Side-chain substitutions in a minibinder against a MoaD/ThiS family protein

The target is a MoaD/ThiS family protein from Chloroflexota, and the sequence used here may be a single domain of it.

Target sequence: MRGKNLNITVNLIATFKMLAGKSSLSLAMENGQSVLDAFFRVLEMVPALKPHWLGQDGQPQVFVHVFLNGNDAATLADGMQTKLHDGDCLDFIPPVAGG

The site of interest includes the target's strand residues N11, L12, I13, S24, H65, F67, D91 and I93, together with K17 on a helix. Loops supply A14, S23, G70, D72 and the stretch from P94 to G98 near the C terminus.

The binder is a 91-residue minibinder, which at the outset cannot be placed on the target with confidence.

Starting sequence: MIGPDDILLMIIITVPDSDEDIYYILLVYRRKDGLYDLYAIEYDAKTGKAKVLSSTVDDEDLDKDIRILVNLLKSLAGKNYREYRFDFGSQ

Modelled complex:
Amino acid sequence: MRGKNLNITVNLIATFKMLAGKSSLSLAMENGQSVLDAFFRVLEMVPALKPHWLGQDGQPQVFVHVFLNGNDAATLADGMQTKLHDGDCLDFIPPVAGG
Amino acid sequence: MIGPDDILLMIIITVPDSDEDIYYILLVYRRKDGLYDLYAIEYDAKTGKAKVLSSTVDDEDLDKDIRILVNLLKSLAGKNYREYRFDFGSQ
Repeated sequence: MRGKNLNITVNLIATFKMLAGKSSLSLAMENGQSVLDAFFRVLEMVPALKPHWLGQDGQPQVFVHVFLNGNDAATLADGMQTKLHDGDCLDFIPPVAGG
Repeated sequence: MIGPDDILLMIIITVPDSDEDIYYILLVYRRKDGLYDLYAIEYDAKTGKAKVLSSTVDDEDLDKDIRILVNLLKSLAGKNYREYRFDFGSQ
């Protein structure tokens, strides 16, 4: 794949690490793609995460914490629609206490 | 009972001016098999109850898992936190 590709590092811990069989993934993504796009790219690579990351309607569960370069994506101006840049790092963390 | 040889690191994140007495704690233990256990804990000092928020076993990059879990705890603590680090496993 050639062109303007972004190289994104994805880190998985705890249950997500065990389901994936590894703690880290590399994604090749395109300019203009977002944190949400990466979320679904990880699900393509690791389908076992789907029941944990998606609700019954196939939409992302609000309880999955996603950190972009150490910042909770929910606190960013564009949230999960935040655009990615080359070298960005995403951390996916299992839900804390339910509720 | 946990002794000094089992525990490597404790990080405590507090919110000193909050009405809530909630402490976010990362504990790192060394297992006998050479792996590491990490626990991210919410401790409610008003009730005396502790809740494990996340836990993982690490065999690759301990510093990475510590950073990720500390970032989670800081996110839960909010903007005005203080961080305290206690190293037990080095001379």

Every structure and outcome described here is computed by structure prediction, and none comes from a binding experiment. Each candidate is made from the best design so far and compared with it. Substitutions always refer to the binder.

The first candidate, K64Y+S75R, is inferior to the starting design by the score. Both positions lie on binder helix 1, where a lysine becomes aromatic and a small serine becomes long and positively charged. Neither design has a reliable placement on the target, so contacts cannot explain the difference.

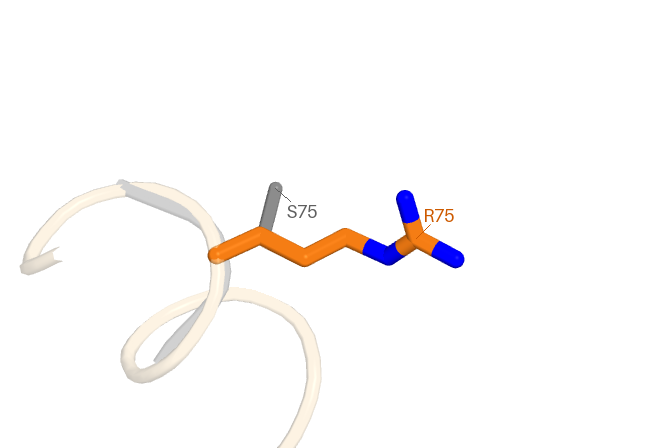
S75R is shown with the old binder laid onto the new pose, the old side chain gray and the new one orange; target residues, blue in close-ups, are too distant to appear here. The close-ups each come from a single predicted structure, whose polar contacts are dashed; some don't hold up in repeat predictions, and the text doesn't count them.

With T56M+K64Q, the binder is predicted to bind more weakly. Methionine replaces a threonine on strand 4, and glutamine removes a positive charge from helix 1. The docking remains uncertain, and the two effects cannot be separated.

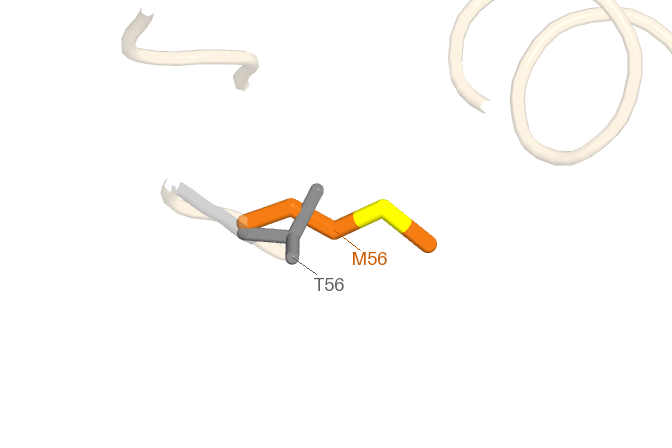
T56M, with the old binder laid onto the new pose and no target residue near enough to draw.

L53Q+I68L is expected to reduce affinity. It makes a strand 4 position polar and exchanges one hydrophobic shape for another on helix 1. There is again no dependable interface to interpret.

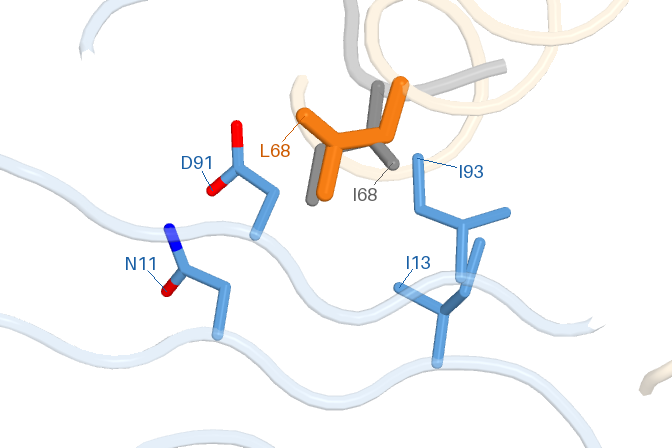
I68L beside target residues N11, I13, D91 and I93.

I68R, made alone, is inferior by the score. A hydrophobic helix residue gives way to a long, charged one, but the model still cannot settle where the binder sits, and the cause is unclear.

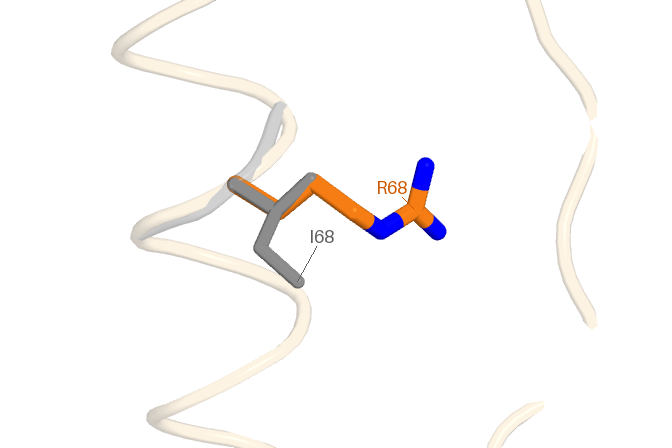
I68R, with the old binder superimposed on the new pose and the target out of range.

For L72K, the prediction is weaker binding. Lysine puts a charge in place of a nonpolar side chain on helix 1. With both complexes uncertain, no particular contact can be blamed.

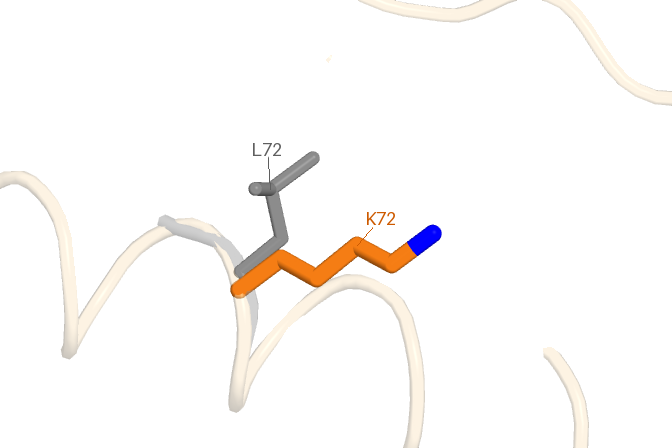
L72K, with the old binder overlaid on the new pose and no target residue nearby.

V57R, on strand 4, is also expected to reduce affinity. Valine generally suits strands well, so its loss might unsettle the binder's sheet, although there are no trustworthy contacts to reason from.

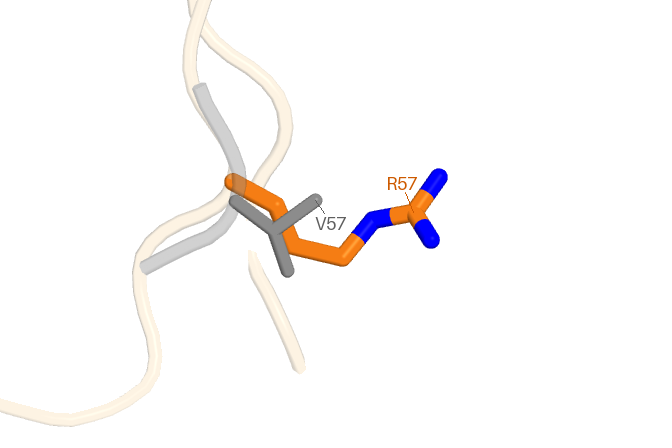
V57R, with no target residue close enough to show.

R67Y is inferior by the score. Trading a helix arginine for tyrosine leaves the binding position unresolved, and the starting sequence remains the best design so far.

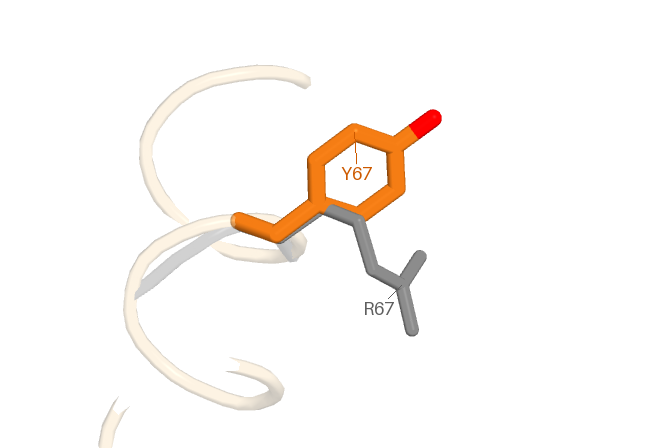
R67Y, with the old binder placed on the new pose and no target residue within reach.

K64R is predicted to bind more tightly. The binder now takes a defined position, in which R64 on helix 1 rests against target N11 and S23 and hydrogen bonds to S23. Lysine and arginine carry the same charge, so the gain probably comes from arginine's flat guanidinium group, which can donate hydrogen bonds in several directions. Tyrosine and glutamine lack this group, though each was tried only alongside another substitution. K64R is carried forward.

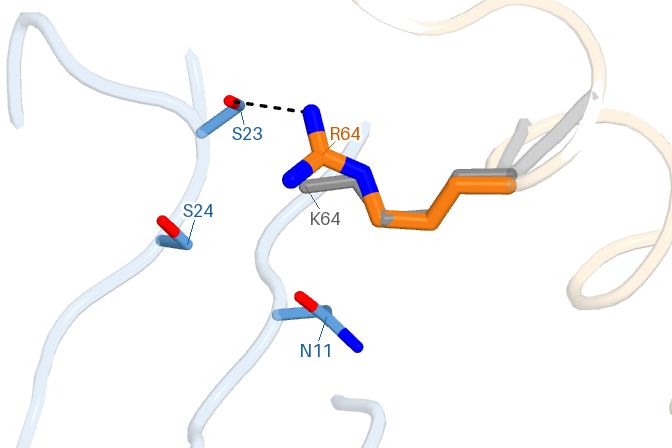
K64R with target residues N11, S23 and S24.

With T56D+D65W added, the modelled interface deteriorates sharply. Beforehand, binder T56 lies against target A14 and hydrogen bonds to its backbone, while binder D65 on helix 1 forms a salt bridge with target K17. Afterwards the binder has no reliable placement. Disturbing either the strand contact or the charge pair could be responsible, and the candidate is discarded.

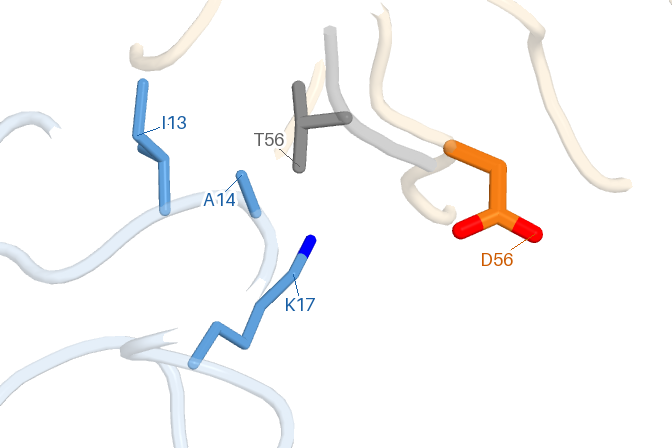
T56D near target I13, A14 and K17, with the variant laid onto the earlier design's pose.

L72A is expected to reduce affinity greatly. In the best design so far, binder L72 nestles against target H65, F67 and I93, a largely aromatic and hydrophobic patch on the strands. Alanine is probably too short to cover this patch, and the docking becomes uncertain. Leucine stays.

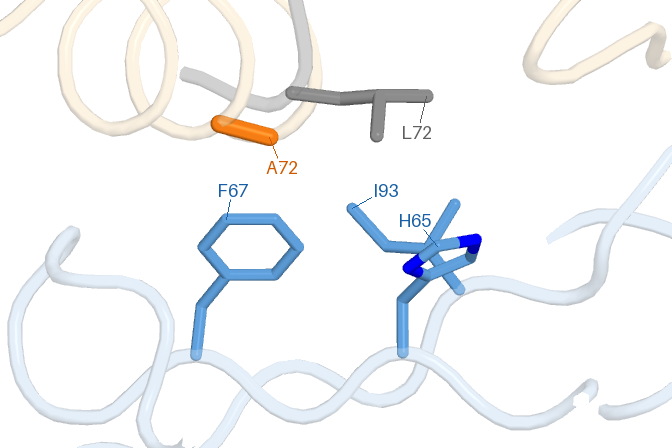
L72A facing target residues H65, F67 and I93.

E60G is far inferior by the score. Binder E60 on helix 1 hydrogen bonds to target S23, and with glycine there the model no longer finds a convincing complex. Glycine removes the bonding side chain and also tends to destabilize helices, so either effect may contribute.

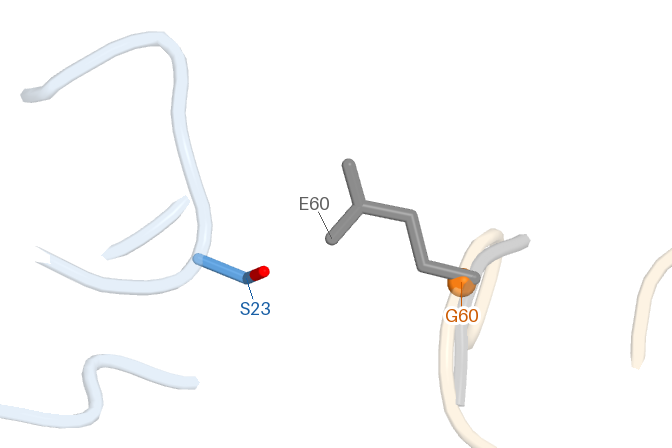
E60G and target S23, with the variant overlaid on the earlier design's pose.

D65S is predicted to bind much more weakly. Serine is polar but uncharged, so it cannot replace the salt bridge from binder D65 to target K17, and the defined placement is lost. This suggests that the negative charge matters at this position.

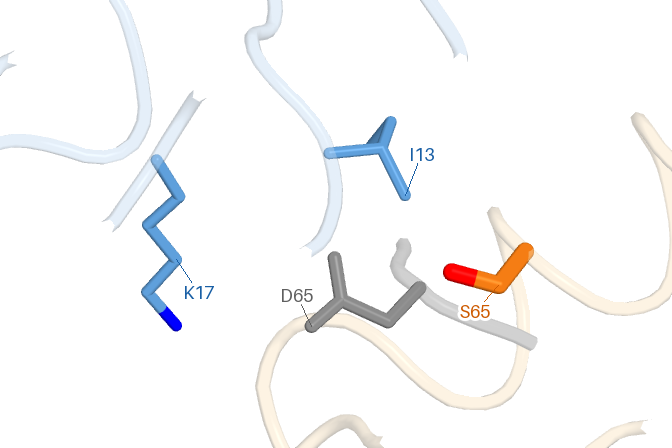
D65S next to target residues I13 and K17.

When D65W is made by itself, the modelled interface deteriorates severely. The salt bridge to target K17 is again removed and the pose is unresolved, so this substitution is damaging even without T56D. A small neutral residue and a bulky one both fare badly, which points to lost charge as the shared cause. The design with K64R alone remains the best so far.

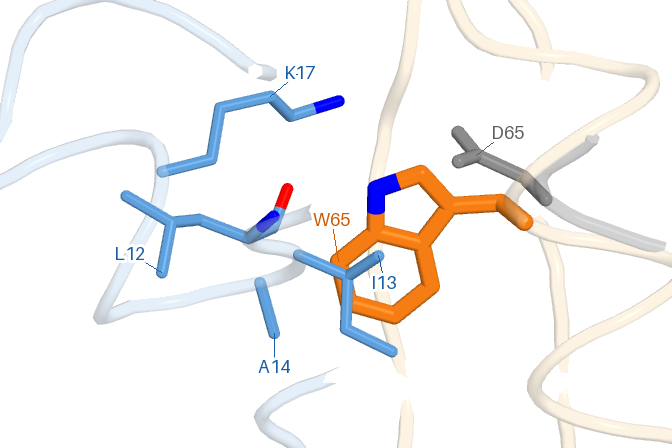
D65W among target L12, I13, A14 and K17, with the variant superimposed on the earlier design's pose.

I7E+N80K is superior by the score. Binder position 7 is on strand 1 and position 80 is in a loop, and neither makes consistent contact with the target before or after. The contacts therefore do not explain the gain, nor can it be assigned to one substitution. Both are kept.

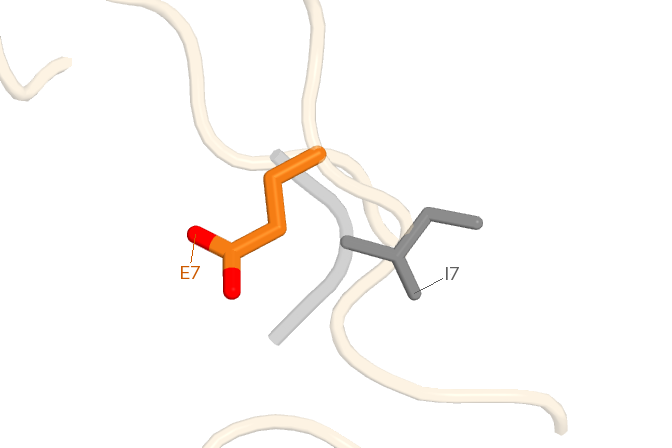
I7E, with no target residue near enough to be drawn.

R67E+I68T is expected to reduce affinity substantially. On helix 1, binder R67 only grazes target N11, whereas binder I68 sits against target I13, D91 and I93. After the change, the binder cannot be positioned reliably. Threonine offers less nonpolar surface, and glutamate reverses a charge beside a residue that faces the acidic D91. Either might account for the result, and neither is retained.

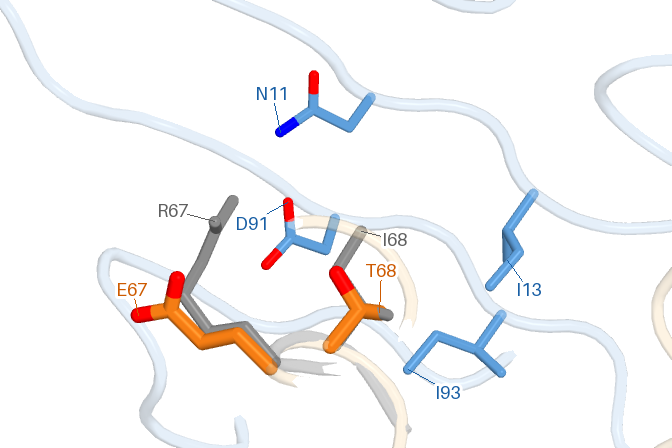
R67E+I68T with target N11, I13, D91 and I93, the variant laid onto the earlier design's pose.

With M10L+I68K, the modelled interface improves. Binder position 10, on strand 1, has no persistent target contact as either residue. Binder K68 gives up isoleucine's contact with target I93, but still lies against I13 and D91 and adds a salt bridge to D91. Lysine plausibly suits this mixed surface because its hydrocarbon stem can pack while its tip pairs with the acid.

Elsewhere, binder V52 meets target V96, and hydrogen bonds form from the backbone of binder L53 to target H65 and between the backbones of binder S55 and target P95. Binder R64 loses its hold on target N11, and binder L69 leaves target I13. The new salt bridge is an attractive explanation, but I68K is not tested alone. Nor is positive charge sufficient, since I68R was unfavorable in the starting design; side-chain shape or the intervening substitutions may make the difference. M10L and I68K are both carried forward.

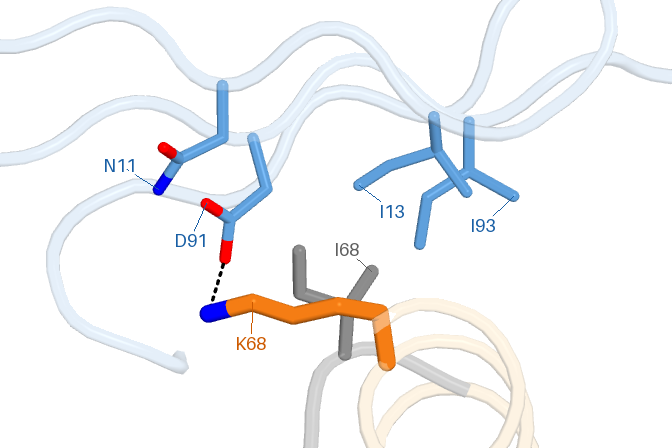
I68K alongside target residues N11, I13, D91 and I93.

K51G is predicted to bind far more tightly. Binder K51 on strand 4 has no lasting target contact, and G51 only brushes target V96, A97 and G98. The pose shifts, however, and binder L53 now packs against target A14, P94 and V96. In exchange, binder V52 leaves target V96, and the hydrogen bonds from the binder's L53 backbone to target H65 and from binder S54 to the target's P94 backbone disappear. A reasonable inference is that removing the lysine side chain gives the strand room or flexibility to settle against the target's C-terminal stretch. K51G is kept.

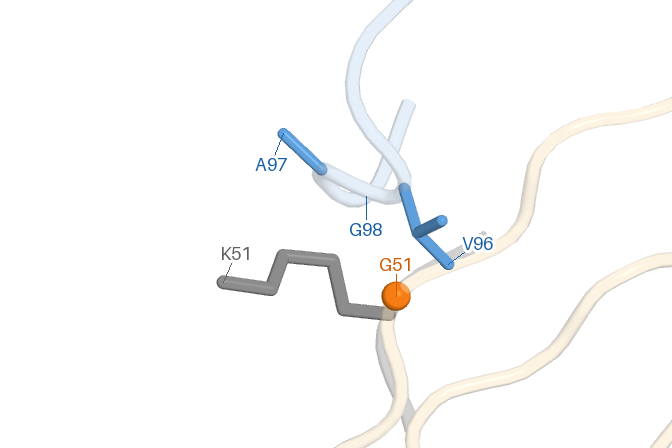
K51G near target V96, A97 and G98, with the old binder laid onto the new pose.

The best design overall is thus I7E+M10L+K51G+K64R+I68K+N80K. It is far superior to the start by the score, and its interface is predicted with confidence.

Final sequence: MIGPDDELLLIIITVPDSDEDIYYILLVYRRKDGLYDLYAIEYDAKTGKAGVLSSTVDDEDLDRDIRKLVNLLKSLAGKKYREYRFDFGSQ

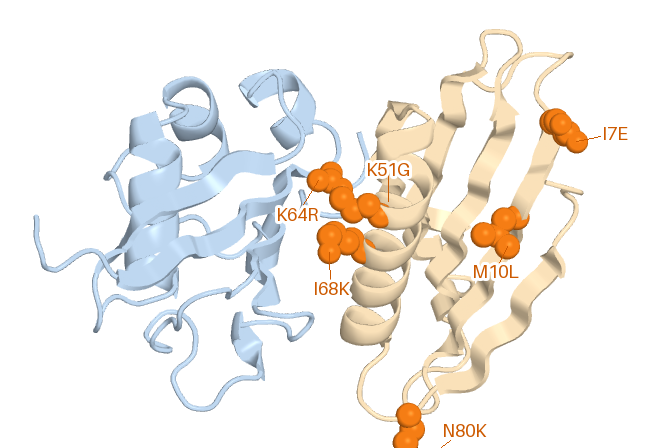
The whole final complex, with the target pale blue, the binder pale orange and the side chains that differ from the start as orange spheres.

Against this target, the predictions favor a binder helix that matches a polar region at one end and a hydrophobic patch farther along. Acidic side chains at binder positions 61 and 65 pair with target K17, and D61 also hydrogen bonds to target S23. Arginine is favored at binder position 64, where in the final complex it hydrogen bonds to target N11 and the backbones of L12 and S23, despite the like charge of K17 nearby. Lysine at binder position 68 lies along target N11 and I13 and pairs with D91, while leucine at 72 covers target H65, F67 and I93. At the rim, the polar binder residues N71 and S75 hydrogen bond to the target's G70 backbone and to D72, respectively.

On binder strand 4, the predictions favor glycine at 51, with a hydrophobic L53 against target A14, P94 and V96 and a small S55 against A14. They disfavor removing the binder's charge at 65, shortening or charging the leucine at 72, and placing glycine in the helix at 60. The pair R67E+I68T is also best avoided, although its two effects remain unseparated.